# Fitting a minibinder to a VapC ribonuclease

A surface that mixes greasy side chains with positive charges poses an awkward chemical problem: a binder has to shield the first from water without leaving the second stranded. The target here, a VapC toxin family PIN domain ribonuclease from Devosia, offered such a site, with tryptophans and leucines lying beside lysines and arginines. All structures were modeled, so every effect on binding is a prediction rather than a measurement.

Target sequence: MILADTSAWINHWRTPNLRFARMLANQQIVMHPFVVGELATGSLKERHKTLLGLRRMYTLRPVAHDDVLDLMEARGLFSRGVGYMDLHLLAAALANPPVRIMTDDRRFGLVVGEFGLLA

Starting binder, 94 residues: MSIKEELAKIFIEQIKKISSKEELKKLIKKYGKSSKSMSGFFKELIDAAAEILEEREENEEDYEDEDDYYRRRNRPLSSLEWLAIALILLGQAL

Computed backbone of the complex, before any changes:
């Protein structure tokens, strides 16, 4: 099971890639509410149906805000060029083994890789 | 009848077998660009699946707590629901 971040979704939509298409076809991609929120700020073809589709994917439960902050402090994840939303995705994957993260963001990919969760 | 579900399964199986980006583009074009009757068929398939997804979302409005919400939200998808998701999301790339 793979949690794709916003960068991975946008990259697939801009330049379709075979791996992502196969994973989607095999129901191997899981969603996070914050990824839906970020995608929703963009221009979506057939917006209503697209949001329905995104909302119907298997969705990981967000980790509580304070637990994400605790993770950040415990693992020194501040001042590394990753955002609060990125850390929410990392926390959700950590809470749901064996979920791995797919990202096209280099800095977030390095952080995810330190946890052995890079797809 | 579930002929739409059978066609959904066939389309999904073809996506799983694709070996290159060029084949993916051809498959999307084949099922998205066709005779008027074939183009209308995909529209009907997507519309039918969207109705099912909307009914599912409406049934989830009466959840008791967050555990109940995610349990209902994450229940298994039918082949038609899954096809709708895949077609809608792959269609963003077109």
């Amino acid at each position: 099971m793979i949690l794709a971040d916003t960068s991975a979704w946008i990259n697939h939509w801009r330049t379709p890639n075979l791996r992502f298409a196969r994973m989607l076809a095999n129901q191997q991609i899981v969603m996070h509410p914050f990824v839906v929120g970020e995608l929703a700020t963009g221009s979506l073809k057939e917006r209503h149906k697209t949001l329905l589709g995104l909302r119907r994917m298997y969705t990981l439960r967000p980790v509580a805000h304070d637990d994400v902050l605790d993770l950040m402090e415990a693992r020194g994840l501040f001042s590394r060029g990753v955002g609060y939303m990125d850390l929410h995705l990392l926390a959700a994957a950590l809470a749901n083994p064996p979920v791995r993260i797919m990202t096209d963001d280099r800095r977030f990919g390095l952080v995810v890789g330190e946890f052995g969760l890079l797809a | 009848m579930s002929i739409k579900e059978e066609l959904a399964k066939i389309f999904i199986e073809q996506i799983k077998k694709i070996s290159s980006k060029e084949e993916l583009k051809k498959l999307i074009k084949k099922y998205g660009k066709s005779s008027k009757s074939m183009s209308g068929f995909f529209k009907e398939l997507i519309d039918a699946a969207a109705e099912i997804l909307e009914e599912r979302e409406e049934n989830e409005e009466d959840y008791e707590d967050e555990d109940d919400y995610y349990r209902r939200r994450n229940r298994p998808l039918s082949s038609l629901e899954w096809l709708a998701i895949a077609l809608i999301l792959l269609g963003q790339a077109l």

At the start, the binder's fifth helix set Leu89 among the target's Trp9, Leu24, Leu54 and Met57. Acidic residues on helices 3 and 4 paired with target Lys49, Arg55, Arg56 and Arg61, while helix 1 rested against target Ala25. Each mutant was built from, and compared with, the best design so far, called the reference.

## 1. p.Ala86Gln

With p.Ala86Gln, predicted binding was essentially unchanged. The alanine, on helix 5, had only grazed target Leu24, whereas glutamine lay against Leu24 and Ala25 and hydrogen-bonded to their backbone. Those bonds may only have repaid the cost of taking an amide out of water. The starting design remained the reference.

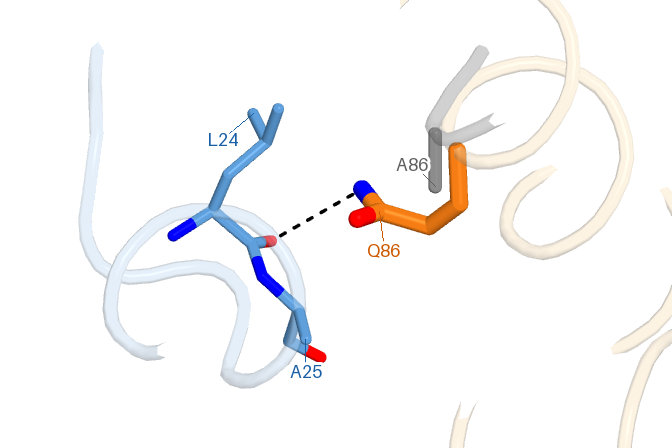
Binder replacement p.Ala86Gln, with the old side chain in gray, the new one in orange, and target Leu24 and Ala25 in blue. Throughout, dashed lines are the polar contacts of just the one model drawn; the text counts only contacts that most of the models share.

## 2. p.Ala86Gly

Shrinking the same residue with p.Ala86Gly also left predicted binding about level. Glycine made no lasting contact with the target, which suggests that the alanine's methyl group had contributed little. Alanine stayed.

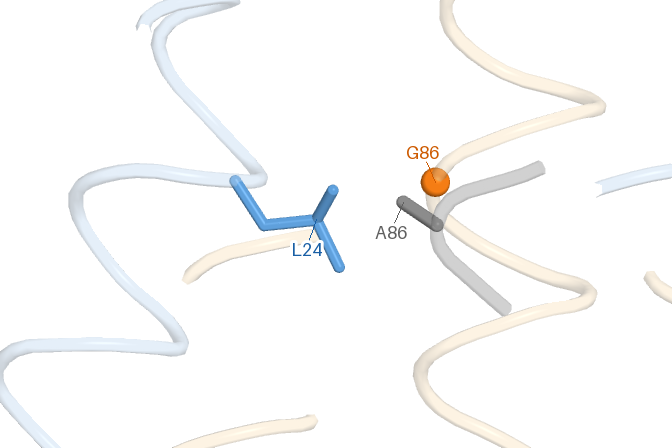
Binder replacement p.Ala86Gly beside target Leu24.

## 3. p.Ile15Thr/p.Ala50Lys/p.Asn74Arg/p.Ile88Leu

The mutant p.Ile15Thr/p.Ala50Lys/p.Asn74Arg/p.Ile88Leu was predicted to bind more weakly and was dropped. In the reference, Ile15 met target Ala25, Ala50 and Ile88 both touched target Lys49, and Asn74 hydrogen-bonded to the backbone of target Thr59. The mutant could not be placed reliably, so its contacts were unknown. Adding positive charge opposite a basic surface was a plausible liability, but no single replacement could be blamed.

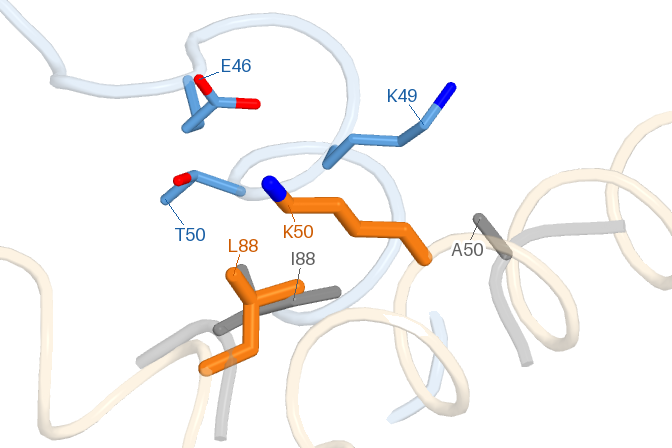
Binder replacements p.Ala50Lys/p.Ile88Leu with target Glu46, Lys49 and Thr50.

## 4. p.Trp82Gln

The replacement p.Trp82Gln brought no clear predicted gain or loss. On helix 5, tryptophan had leaned on target Ala25 and Gln27; glutamine touched only Gln27, but hydrogen-bonded to it. The large ring therefore seemed dispensable, although the reference did not change.

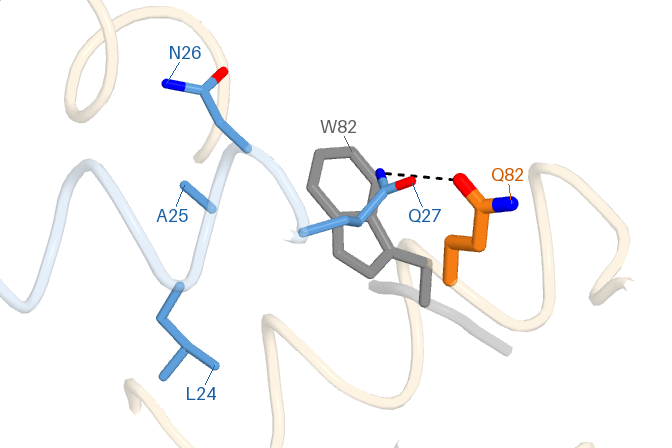
Binder replacement p.Trp82Gln near target Leu24, Ala25, Asn26 and Gln27.

## 5. p.Ile15Asp/p.Asp67Glu/p.Ile88Trp/p.Gln92His

Together, p.Ile15Asp/p.Asp67Glu/p.Ile88Trp/p.Gln92His were predicted to diminish binding, and none was kept. Gln92 had lain against target Trp13 and hydrogen-bonded to Thr50 and the Lys45 backbone. The binder's Asp67 had paired with target Arg61, and both isoleucines had supplied nonpolar contact. Broken hydrogen bonds, crowding by tryptophan or a poorly placed aspartate could each have mattered, but no trustworthy model of the complex emerged.

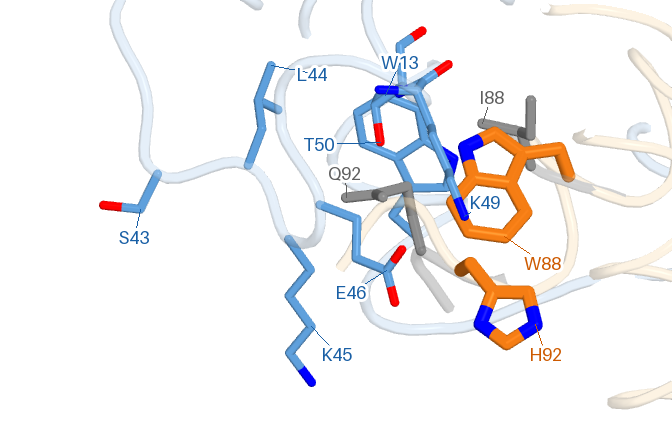
Binder replacements p.Ile88Trp/p.Gln92His among target residues including Trp13, Lys45, Lys49 and Thr50.

## 6. p.Arg73Ile

Predicted binding improved with p.Arg73Ile, and this mutant became the reference. Arginine, on helix 4, had hydrogen-bonded to target Thr59 and the backbone of Arg55, while isoleucine merely brushed Arg56 and Thr59. Thinner contact would not itself explain a gain. A reasonable inference is that removing a positive charge from beside the target's arginines outweighed the lost bonds.

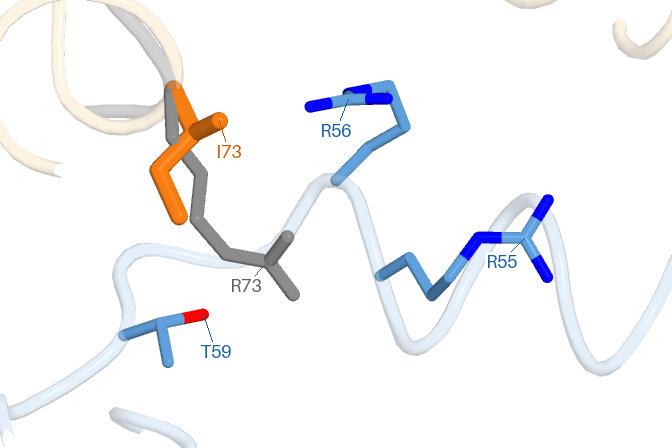
Binder replacement p.Arg73Ile facing target Arg55, Arg56 and Thr59.

## 7. p.Glu57Asp

The shorter acid of p.Glu57Asp made little difference to predicted binding. Glutamate, on helix 3, had touched target Leu52 and formed a salt bridge with Arg55; aspartate paired with Arg56 instead. Neighboring arginines apparently let either acid find a partner. Glutamate was retained.

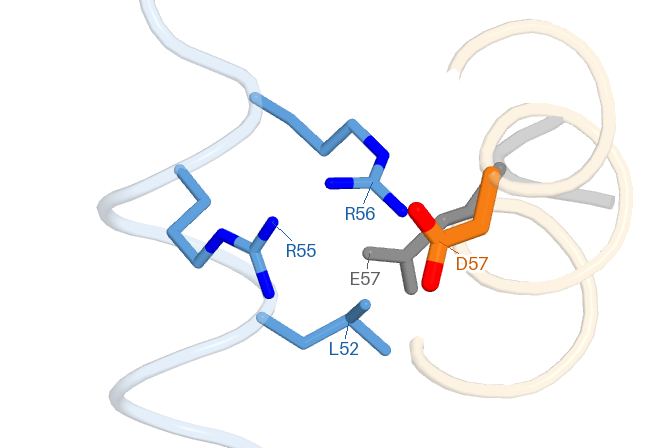
Binder replacement p.Glu57Asp with target Leu52, Arg55 and Arg56.

## 8. p.Lys16Ser

The p.Lys16Ser mutant was predicted to bind about as well as the reference and was not adopted. Lysine, on helix 1, had rested on target Ala25, and serine held no persistent contact. That touch was probably worth little.

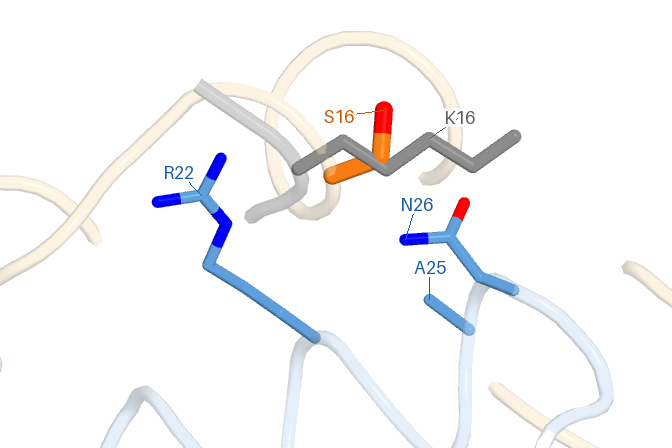
Binder replacement p.Lys16Ser near target Arg22, Ala25 and Asn26.

## 9. p.Trp82Ile

The replacement p.Trp82Ile was predicted to boost binding, and it joined Ile73 in the reference. Tryptophan had been touching target Leu24 and Gln27 and hydrogen-bonding to the Ala25 backbone. Isoleucine kept only Gln27, so the contacts did not account for the gain. Since glutamine had been neutral, a side chain both compact and nonpolar may fit best here, though the two were tested in different backgrounds.

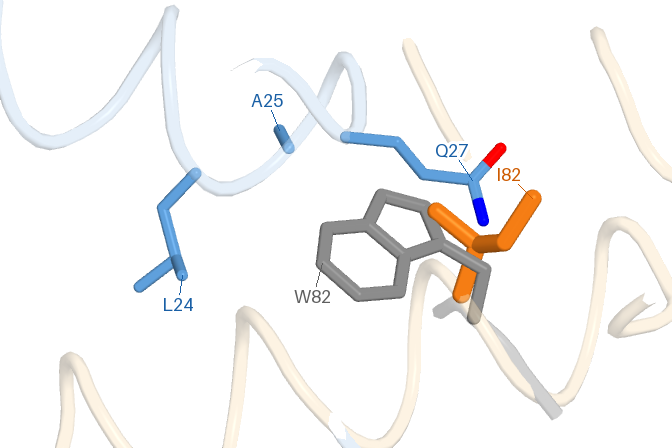
Binder replacement p.Trp82Ile beside target Leu24, Ala25 and Gln27.

## 10. p.Leu77His

For p.Leu77His, the result was a predicted loss, so leucine stayed. Sitting in the loop between helices 4 and 5, it had only skimmed target Gln27 and Arg56. Histidine added a hydrogen bond to the Arg56 backbone, leaving no obvious cause in the contacts. Perhaps leucine supported the loop's shape better than a polar ring could.

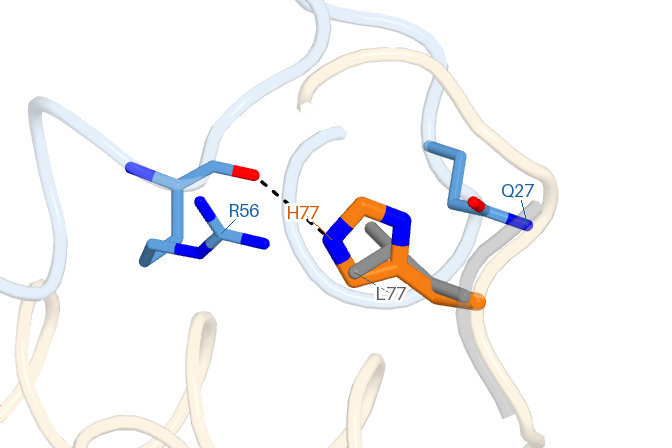
Binder replacement p.Leu77His with target Gln27 and Arg56.

## 11. p.Ala86Gln

Now alongside Ile73 and Ile82, p.Ala86Gln again left predicted binding about the same. Alanine's nonpolar contact with target Leu24 and Ala25 gave way to hydrogen bonds with their backbone. Helix 1 gained contact, but binder Leu89 lost touch with target Trp9. The exchange appeared to be even, and the reference stood.

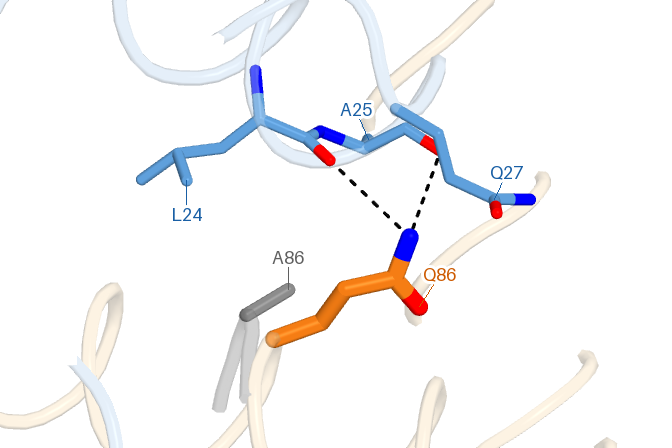
Binder replacement p.Ala86Gln next to target Leu24, Ala25 and Gln27.

## 12. p.Ile3Trp/p.Ile10Tyr/p.Leu77Trp/p.Leu89Asn

The combination p.Ile3Trp/p.Ile10Tyr/p.Leu77Trp/p.Leu89Asn produced a large predicted loss and was discarded, with no dependable bound arrangement to inspect. Leu89 had nestled among target Trp9, Leu24, Gly53 and Leu54, a setting likely to suit polar asparagine poorly. Ile3 and Ile10 had made no stable target contact and Leu77 very little, but bulky rings there could have disturbed the binder's own fold. These causes could not be separated.

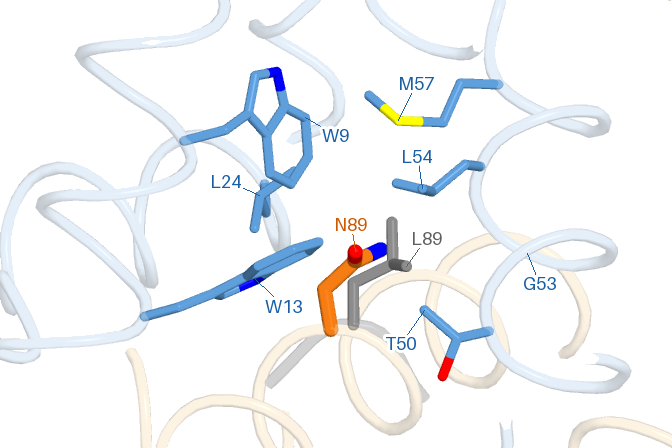
Binder replacement p.Leu89Asn amid target residues including Trp9, Trp13, Leu24, Leu54 and Met57.

## 13. p.Lys4Glu/p.Ile18Ala/p.Lys21Asp/p.Ala86Gln

The mutant p.Lys4Glu/p.Ile18Ala/p.Lys21Asp/p.Ala86Gln was predicted to bind far more tightly, and all four replacements entered the reference. Binder positions 4, 18 and 21 had lacked steady target contact, and Glu4 still did. Ala18, in a loop, now hydrogen-bonded through its backbone to target Arg22. Asp21, on helix 2, met target Asn17 and bonded to the Leu18 backbone, while the binder's Gln86 again engaged the backbone of target Leu24 and Ala25.

Gln86 alone had been neutral in this same background, so the gain presumably needed at least one of the others. Turning two lysines into acids may also have strengthened attraction to the basic site.

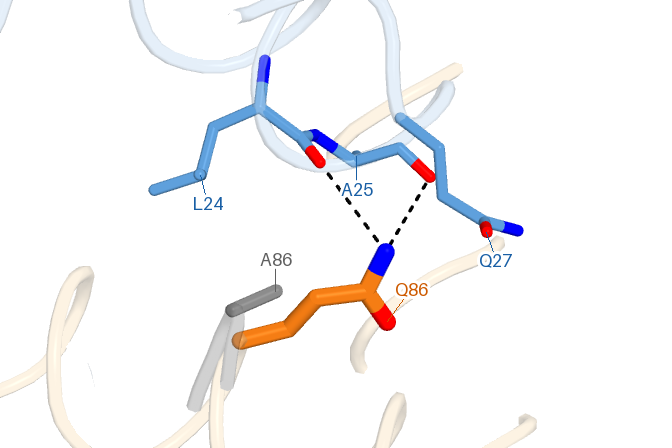
Binder replacement p.Ala86Gln with target Leu24, Ala25 and Gln27.

## 14. p.Ile46Leu

Predicted binding was reduced by p.Ile46Leu, which was set aside. Isoleucine, on helix 3, had pressed against target Lys49, but leucine scarcely reached it. The bond between binder Ala18 and target Arg22 also disappeared. Lysine's hydrocarbon stem offers a packing surface, and moving a methyl branch may have been enough to spoil the fit.

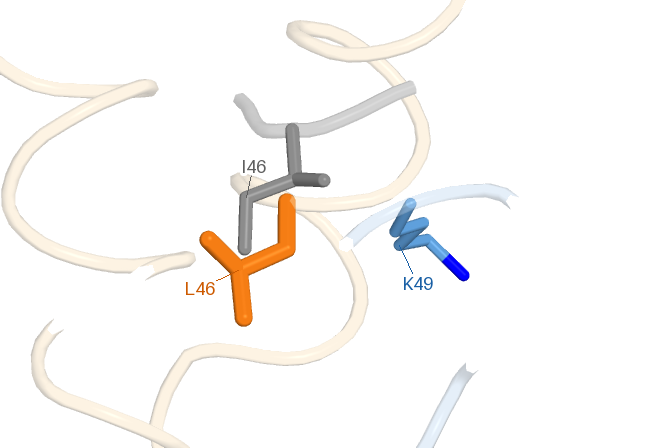
Binder replacement p.Ile46Leu beside target Lys49.

## 15. p.Ser39Lys

A large predicted loss followed p.Ser39Lys, so serine was kept. This loop residue had hydrogen-bonded to target Glu46. Lysine found no stable partner despite its complementary charge, and helix 2 lost some contact with target Pro16 and Leu18. The spacing probably suited a short hydroxyl-bearing side chain better than a long, flexible one.

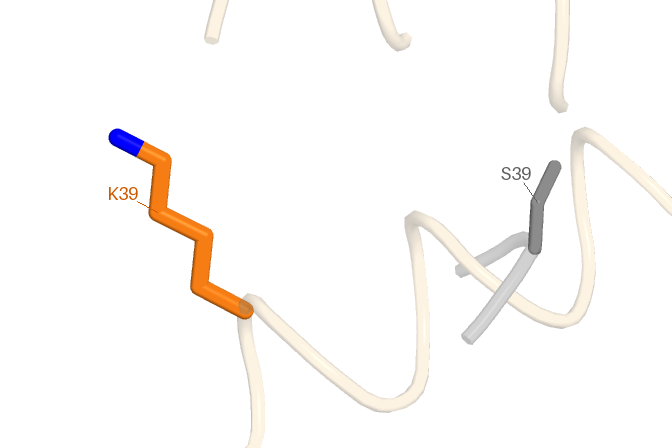
Binder replacement p.Ser39Lys, with the old binder laid onto the new pose and no target residue close enough to draw.

## 16. p.Leu77His

Repeated on the newer reference, p.Leu77His was predicted to diminish binding sharply and was again rejected. Leucine's faint contact with target Arg56 once more became a hydrogen bond to its backbone. This time binder Ile12 and Ile15 lost their hold around target Ala21 and Ala25, while binder Ile3 and Glu6 met target Leu18. The loop replacement may thus have changed how helix 1 sat on the target.

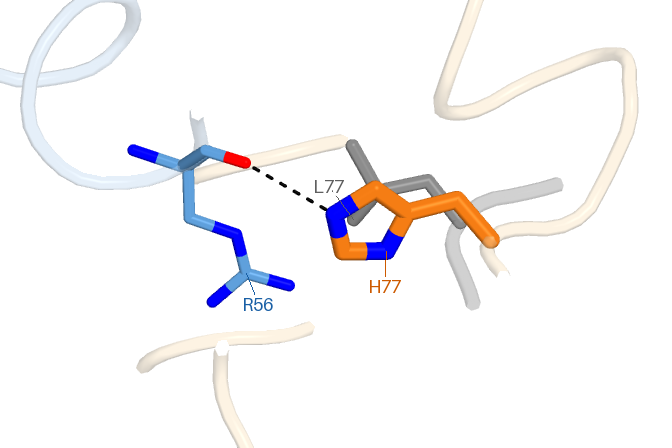
Binder replacement p.Leu77His next to target Arg56.

## What the target wants from a binder

The best design was mutant 13, predicted to bind far more tightly than the start, with a confidently modeled interface. It carried p.Lys4Glu/p.Ile18Ala/p.Lys21Asp/p.Arg73Ile/p.Trp82Ile/p.Ala86Gln.

Final binder: MSIEEELAKIFIEQIKKASSDEELKKLIKKYGKSSKSMSGFFKELIDAAAEILEEREENEEDYEDEDDYYRRINRPLSSLEILAIQLILLGQAL

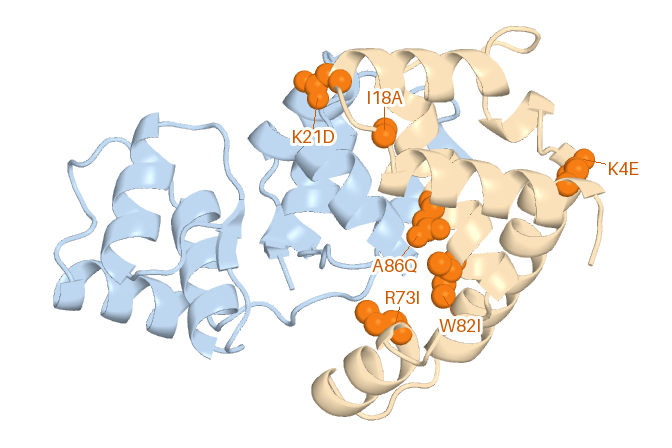
The whole final complex, with the target in pale blue, the binder in pale orange, and side chains that differ from the start as orange spheres.

The predictions favored a nonpolar center on helix 5, with Leu89 and Leu90 covering the patch around target Leu24, and binder Gln92 hydrogen-bonding at its edge. Around it, binder Asp47, Glu57, Glu60, Glu66 and Asp67 answered the target's positive charges. Those roles rested mostly on modeled contacts, since only Glu57 was replaced alone.

Single replacements favored isoleucine at binder positions 46, 73 and 82, serine at 39 and leucine at 77. Positions 16, 57 and 86 tolerated the alternatives tried, while Glu4, Ala18 and Asp21 were supported only as a group with Gln86.

The predictions argued against arginine at 73, lysine at 39, leucine at 46, histidine at 77 and, less certainly, a polar residue at 89. Overall, they favored a less positively charged binder with well-fitted nonpolar side chains, and an extra hydrogen bond was no guarantee of a predicted gain.